Redesigning a minibinder against a winged helix-turn-helix regulator

The target is a winged helix-turn-helix transcriptional regulator from Desulfovibrionaceae.

Target sequence: MPFQVDEYIFDHLAALERMVGRALRSRLDPYDVRPGQIPVLRALQPTRTLSQKELLNTVPVEQPTLANTLRRMSRDGLISSRRRQDDRRTVLYALTEKGLQAHGVASAAQEDLRRVCEHGLTRNDLRYFRKILSQMTQHIEKDLNEPALFLADVVDTPRS

Starting binder sequence: SVDRDELVREFKEVYDKYYKDSPKVTDEERERARIFLRTIETSPDKHLIFYYYAFKELERVVSNQ

Backbone model:
């Protein structure tokens, strides 16, 4: 029974990412939690107080995206802020009671989705998959640090 | 379903181990942990599942530090 092993894997990654996102949103929407809020909710935890700078070091987003997320979360009552007493330029954020509930919703949604996705997979399957993803990410990071190459650009110079 | 008394008992164990006397934890963090415990103690039953998941994530984080 032949099968095709040369199928473009990045089409599969894109499809999986889209389906995971849809499944996550379906779990979050009834509770008015947005996926973009999850990194902030998790970084603050029930008990932490963090500045925007500390959040930026923890959350994998760019500053403009984080700033907008914090503004919306504050408007919606999920986080509160105060100025730090020893440095009034620094704003510290913490979860409100509503934010704590949102954190719990997010945690429950992510755990349930994890169980669905991992059904029938072994611990070794998951470990190897994580390794492959990490290696591909490292290869792309290296490529992005070099000038772009096109096949025509490569061909014209003799090599020793 | 989530058992409130068991969750409270588990939370108190984590608080005593990682928060109560820890020099790594600020006074504000200790107060917020006590607020979280009070939230678990007083919340409607229908919300306990969310606080259970928030607690389990917190427990995992503090136990790995």
């Amino acid at each position: 029974m032949p099968f095709q092993v040369d199928e473009y894997i990045f089409d599969h990654l894109a499809a999986l990412e889209r389906m995971v996102g849809r499944a996550l949103r379906s779990r979050l929407d009834p509770y008015d939690v947005r996926p973009g809020q999850i990194p902030v909710l998790r970084a603050l935890q029930p008990t932490r107080t963090l500045s925007q700078k500390e959040l930026l070091n923890t959350v994998p987003v760019e500053q403009p995206t984080l700033a907008n997320t914090l503004r919306r979360m504050s408007r919606d009552g999920l986080i509160s802020s105060r100025r730090r007493q020893d440095d009034r330029r620094t704003v510290l954020y913490a979860l409100t009671e509503k934010g704590l509930q949102a954190h719990g919703v997010a945690s429950a949604a992510q755990e349930d989705l994890r169980r669905v996705c991992e059904h029938g997979l072994t611990r070794n399957d998951l470990r190897y998959f994580r390794k492959i993803l990490s290696q591909m990410t490292q290869h792309i990071e290296k490529d992005l640090n070099e000038p772009a190459l096109f096949l025509a650009d490569v061909v014209d110079t003799p090599r020793s | 379903s989530v058992d409130r008394d068991e969750l409270v008992r588990e939370f108190k164990e984590v608080y005593d181990k990682y928060y109560k006397d820890s020099p790594k934890v600020t006074d504000e963090e200790r107060e917020r942990a006590r607020i979280f415990l009070r939230t678990i103690e007083t919340s409607p039953d229908k919300h306990l599942i969310f606080y259970y998941y928030a607690f389990k994530e917190l427990e995992r984080v503090v136990s790995n530090q």

All structures here are computer models, and every effect on binding is predicted from them rather than measured.

How do E29K, A33D and E57D affect the starting design? In binder helix 2, Glu29 and Ala33 only graze target Thr47, with Glu29 also near Arg48. In helix 3, Glu57 forms a salt bridge with target Arg42, rests against His103 and hydrogen-bonds to Ser107.

Result: The mutant scores far below the start, and no reliable complex emerges. The shorter aspartate at position 57 may fall short of its partners, but the three mutations cannot be separated.

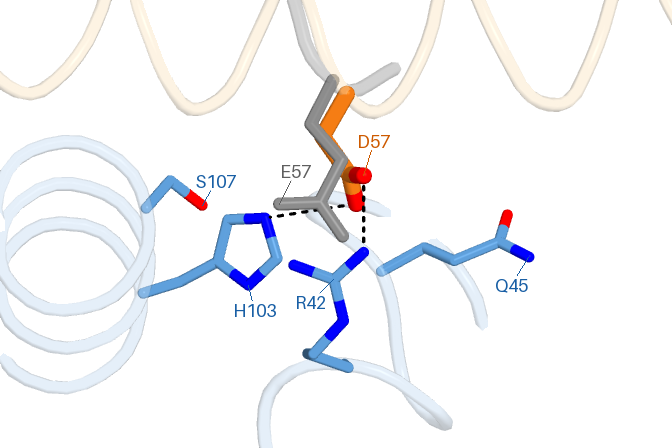
E57D, with the old side chain in gray, the new one in orange, and target Arg42, Gln45, His103 and Ser107 in blue. Here and below, any dashes link polar atoms that lie close in one sampled model; the text counts only contacts that most of the models share.

What happens with F50L and A54R, both in helix 3? Binder Phe50 lies against target Tyr31, Gly104 and Val105, while Ala54 lightly contacts target Pro46, Leu100, His103 and Gly104.

Result: The pair is predicted to diminish binding sharply. The binder's placement becomes uncertain. A long, charged arginine may not fit where alanine sits, though this mutant alone cannot show that.

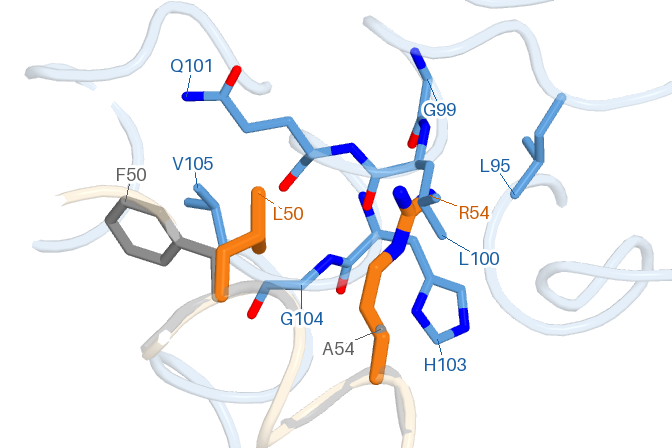
F50L and A54R, overlaid on the earlier design's pose near target Leu100, His103, Gly104 and Val105.

How does the binder respond to E29D, R32E and F36R in helix 2? Its Glu29 skims target Thr47 and Arg48. Arg32 contacts target Thr47 and Ala94 and hydrogen-bonds to the Leu95 backbone, and Phe36 covers target Pro46 and Leu100.

Result: The predicted loss is large, with no dependable binding mode. Plausibly, glutamate cannot replace arginine as a hydrogen-bond donor, and a charge at position 36 suits the nonpolar patch poorly.

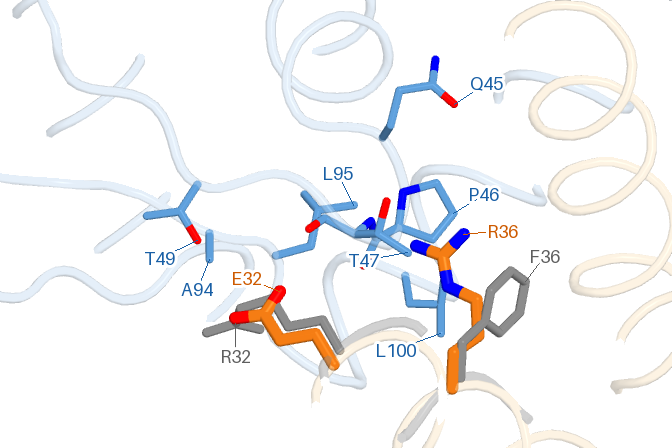
R32E and F36R, overlaid on the earlier pose beside target Pro46, Thr47, Ala94, Leu95 and Leu100.

What do E28Y and F50L do together? Binder Glu28, in helix 2, touches target Thr49 and forms a salt bridge with Arg82. Phe50 meets target Tyr31, Gly104 and Val105.

Result: This mutant scores below the start, which remains the running best. Tyr28 leans on target Thr49 and Arg82 without pairing charges, and Leu50 exchanges target Tyr31 for Gln101. Either change could be responsible on this evidence.

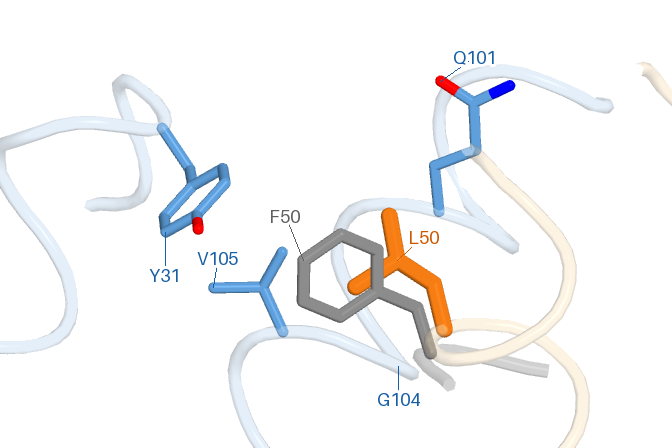
F50L beside target Tyr31, Gln101, Gly104 and Val105.

What does E57L do alone? It replaces the binder glutamate that engages target Arg42, His103 and Ser107.

Result: It is expected to hurt badly. Leu57 hardly reaches those residues. Binder Arg60 no longer sits near the like charge of target Arg42, but that does not compensate. Leucine probably lacks the reach and polar tip this site favors.

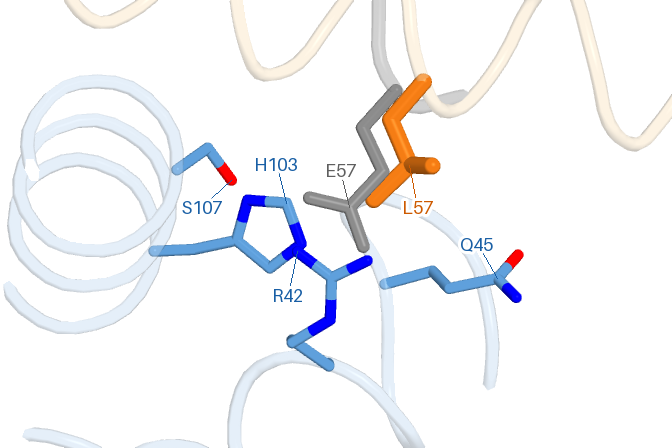
E57L among target Arg42, Gln45, His103 and Ser107.

How does F50L fare by itself? The binder's phenylalanine ring contacts target Tyr31, Gly104 and Val105.

Result: It is predicted to boost binding and becomes the running best. Leu50 settles against target Gln101, Gly104 and Val105. Binder Tyr51 gains hydrogen bonds to target Glu97 and Gln101, and Tyr53 reaches target Gly104, although Glu57 loses its bond to target Ser107. The smaller side chain may let the helices fit together better. This also implicates E28Y in the earlier pair's loss.

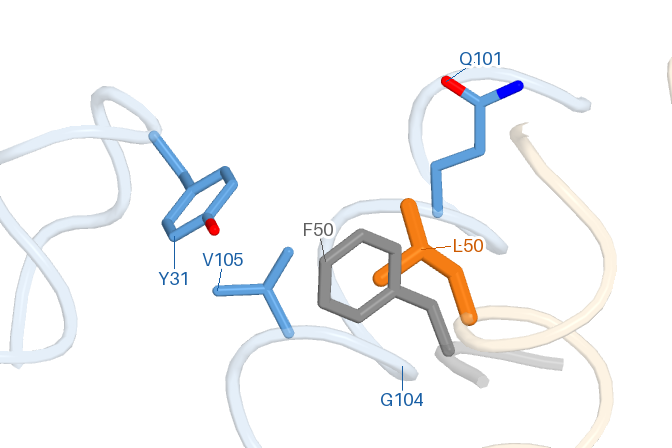
F50L with target Tyr31, Gln101, Gly104 and Val105 around it.

With Leu50 carried forward, what follows from A33L, Y51Q and V61S? Binder Ala33 and Val61 just brush target Thr47 and Gln45, respectively. Tyr51 hydrogen-bonds to target Glu97 and Gln101 and lies against Leu100 and Gln101.

Result: The mutant scores far below the running best and has no trustworthy docked structure. Losing the ring at position 51 is one plausible cause, and crowding at position 33 is another.

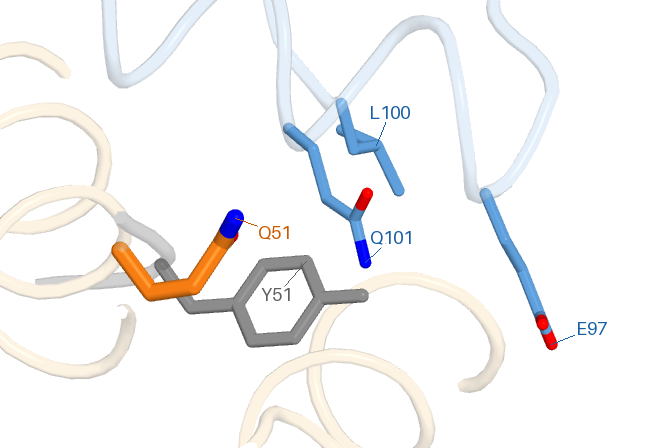
Y51Q next to target Glu97, Leu100 and Gln101.

What is the effect of E28R and A33E? Binder Glu28 now hydrogen-bonds to target Thr49 as well as pairing with Arg82, and Ala33 sits at the edge of target Thr47.

Result: A steep loss is predicted, and the complex cannot be modelled with confidence. Arg28 may repel target Arg82, while Glu33 may be too large for its space.

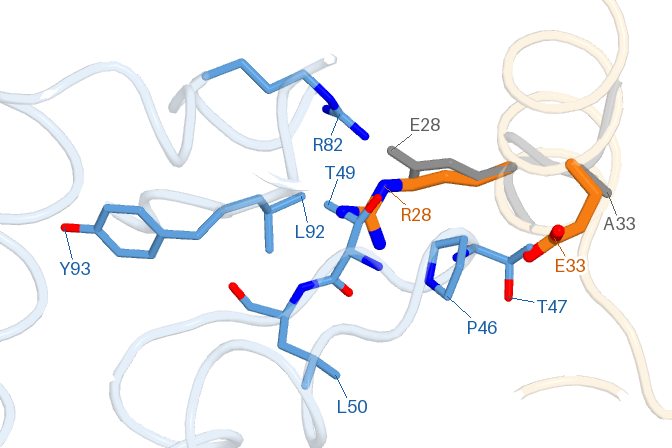
E28R and A33E, overlaid on the earlier pose near target Thr47, Thr49 and Arg82.

Do E29L and F36Y help or hurt? In the running best, Glu29 forms a salt bridge with target Arg48, and Phe36 rests on target Pro46 and Leu100.

Result: They are expected to hurt greatly, leaving the binding mode unresolved. Leucine cannot keep the salt bridge, and tyrosine may push a hydroxyl into a nonpolar contact. Either could explain the loss.

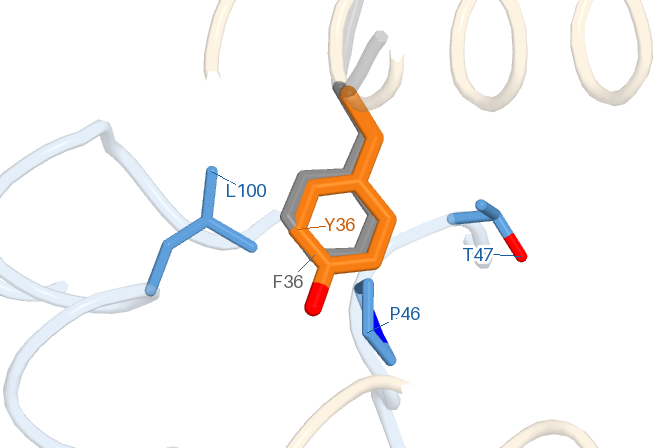
F36Y beside target Pro46, Thr47 and Leu100.

What comes of E28D and E57Y? Binder Glu28 engages target Thr49 and Arg82, while Glu57 pairs with target Arg42 and touches His103.

Result: There is a predicted gain, and both mutations join the running best. Asp28 keeps the salt bridge to target Arg82 but releases Thr49. Tyr57 lies along target Arg42, Gln45 and His103 and hydrogen-bonds to the Arg42 backbone. Binder Glu29 and Val61 gain packing against target Arg48 and Gln45, respectively, and Arg60 is no longer close to target Arg42. Tyrosine probably supplies the reach and polar tip that leucine lacks, although neither mutation is tested alone.

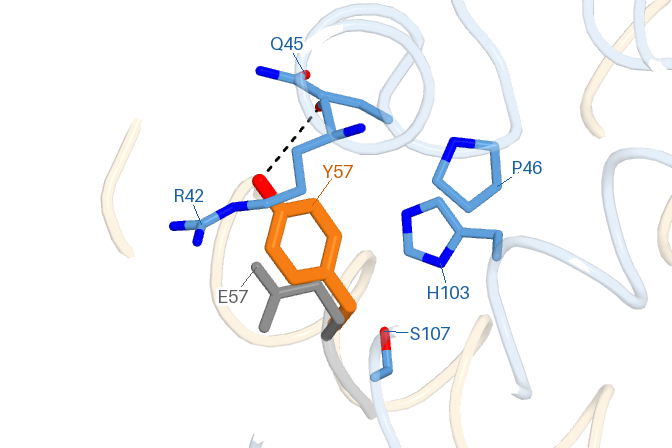
E57Y among target Arg42, Gln45, Pro46, His103 and Ser107.

How do T39I and Y51F compare with this new running best? Binder Thr39, in helix 2, touches target Glu97. Tyr51 contacts target Leu100 and hydrogen-bonds to Glu97 and Gln101.

Result: Predicted binding is essentially unchanged, and the pair is not kept. Ile39 still meets target Glu97, and Phe51 contacts target Glu97, Leu100 and Gln101 without hydrogen bonds. The ring at position 51 seems to matter more than its hydroxyl.

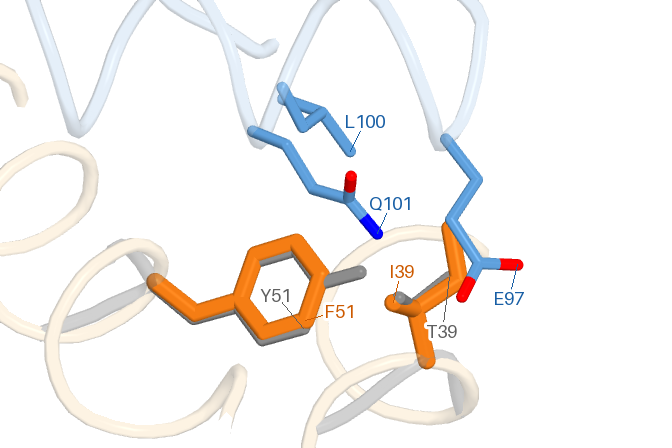
Y51F and T39I with target Glu97, Leu100 and Gln101.

What about D28E, T39Y and L50P? Binder Asp28 pairs with target Arg82, Thr39 touches target Glu97, and Leu50 sits against target Gln101, Gly104 and Val105.

Result: Together they are predicted to diminish binding greatly. Glu28 retains the salt bridge, Tyr39 still meets target Glu97, and Pro50 contacts target Gly104, Val105 and Ala108. Binder Glu29 and Val61 lose some packing, but the contacts hardly explain so large a drop. Proline, which lacks a backbone amide hydrogen, may destabilize helix 3.

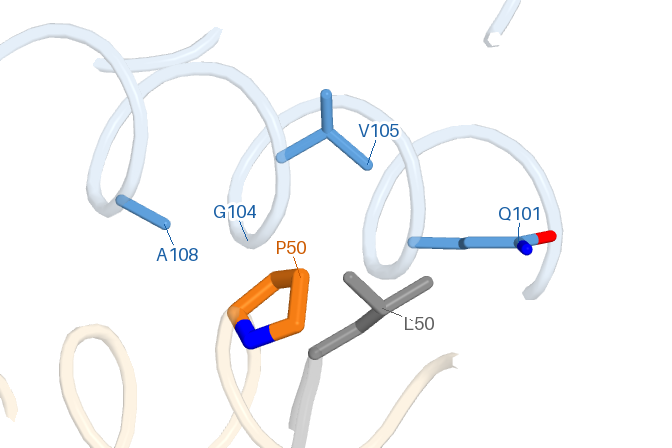
L50P near target Gln101, Gly104, Val105 and Ala108.

Where do Y19N and F36L leave the design? Binder Tyr19, in helix 1, touches and hydrogen-bonds to target Thr47, and Phe36 covers target Pro46 and Leu100.

Result: The mutant scores far below the running best, with no reliable placement. Both mutations replace rings with smaller side chains, which probably loosens the fit around the target's Pro46–Thr47 loop.

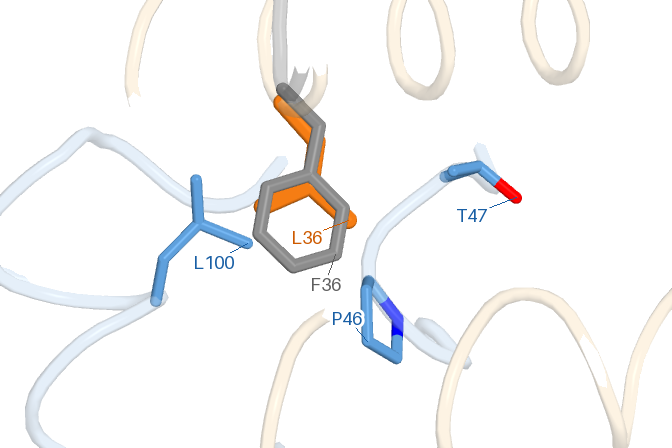
F36L, overlaid on the earlier pose beside target Pro46, Thr47 and Leu100.

How do E29D, R32Q and Y51F fare? Binder Glu29 pairs with target Arg48, and Arg32 lies across target Thr47, Thr49 and Ala94. Tyr51 engages target Glu97, Leu100 and Gln101.

Result: The combination is expected to help, and all three are carried forward. Asp29 hydrogen-bonds to the side chain and backbone of target Thr49. Gln32 preserves the packing and hydrogen-bonds to target Arg82 and the Leu95 backbone, while Phe51 stays on target Leu100 and Gln101. Binder Asp28 trades its salt bridge for backbone-mediated hydrogen bonds with target Arg82 and Gln85, and Phe11 reaches target Thr47. Since Y51F appears neutral alongside T39I, the new polar network on helix 2 is the likelier source of the gain.

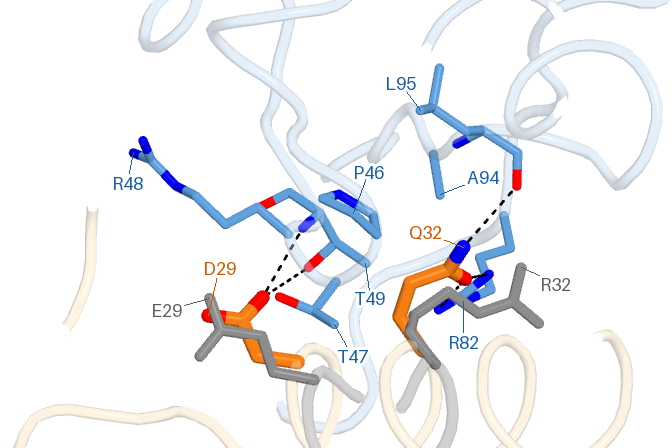
R32Q and E29D among target Thr47, Arg48, Thr49, Arg82 and Leu95.

What does A54F do? In the running best, Ala54 rests against target His103.

Result: This single mutation brings a large predicted loss, and no convincing complex forms. The helices probably sit too close here to admit a ring, which also fits the earlier mutant containing A54R.

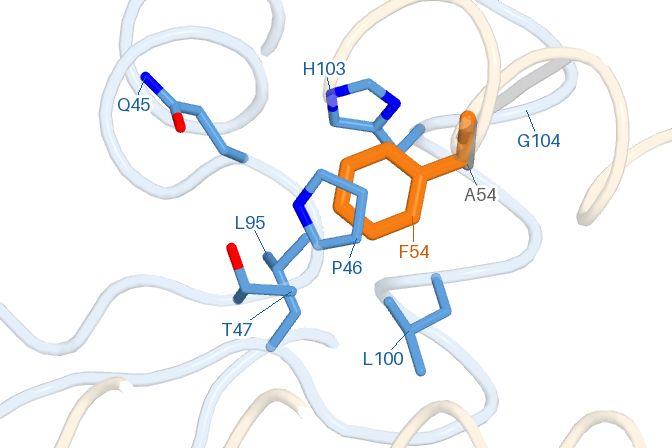
A54F, overlaid on the earlier pose near target Pro46, Leu100, His103 and Gly104.

What happens with D28E, D29E and Q32R? Binder Asp28 contacts target Thr49, Arg82, Gln85 and Leu92. Asp29 hydrogen-bonds to target Thr49, and Gln32 to target Arg82 and the Leu95 backbone.

Result: Restoring these starting residues is predicted to diminish binding, so the running best stands. Glu28 regains the salt bridge to target Arg82, but Glu29 only skims the target. Arg32 keeps the bond to target Leu95 while losing that to Arg82. Because Phe51 remains, this supports the idea that the shorter side chains fit better as a group.

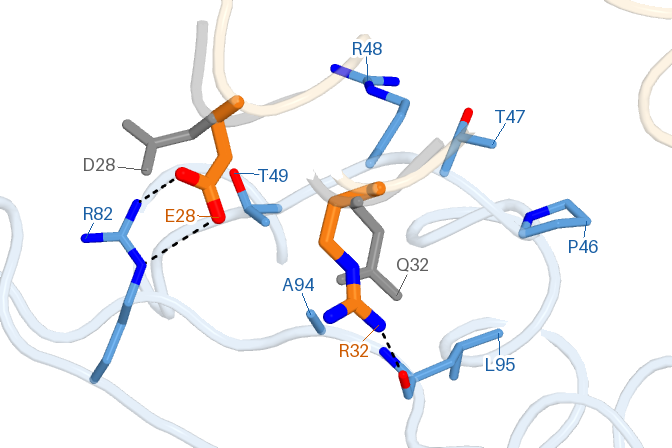
Q32R and D28E beside target Thr47, Thr49, Arg82, Ala94 and Leu95.

The best design overall carries E28D, E29D, R32Q, F50L, Y51F and E57Y. It scores far above the start, and its interface is predicted with confidence.

Final binder sequence: SVDRDELVREFKEVYDKYYKDSPKVTDDDREQARIFLRTIETSPDKHLILFYYAFKYLERVVSNQ

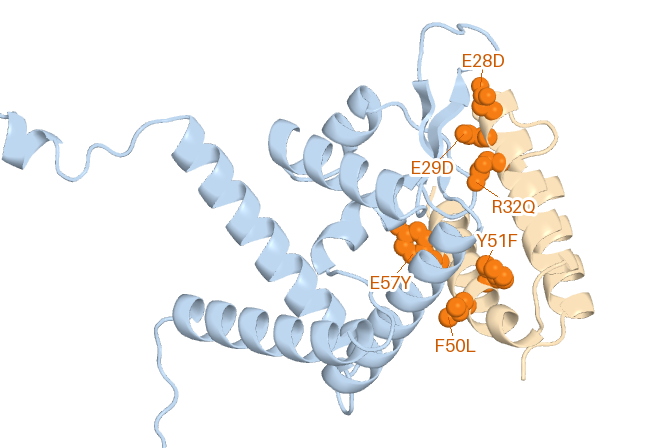
The whole final complex, with the target in pale blue, the binder in pale orange and side chains that differ from the start as orange spheres.

The predictions favor an interface carried by binder helices 2 and 3, with Phe11 and Tyr19 of helix 1 supporting it at target Thr47. On helix 2, they favor the compact polar group of Asp28, Asp29 and Gln32, which hydrogen-bonds to target Thr49, Arg82, Gln85 and Leu95. Beside it, phenylalanine at position 36 covers target Pro46 and Leu100.

On helix 3, they favor leucine at position 50 against target Gly104 and Val105, an aromatic ring at 51 over target Leu100 and Gln101, and a small residue at 54. Position 57 appears to need reach and a polar tip toward target Arg42, as tyrosine provides. Good fit and hydrogen bonds seem able to replace the original salt bridges.

The clearest predicted changes to avoid are bulk at binder position 54 and leucine at 57. Proline at 50, arginine or tyrosine at 28, larger residues at 33, replacements for Phe36 and loss of the rings at 19 or 51 also look unfavorable, though each appears only alongside other mutations.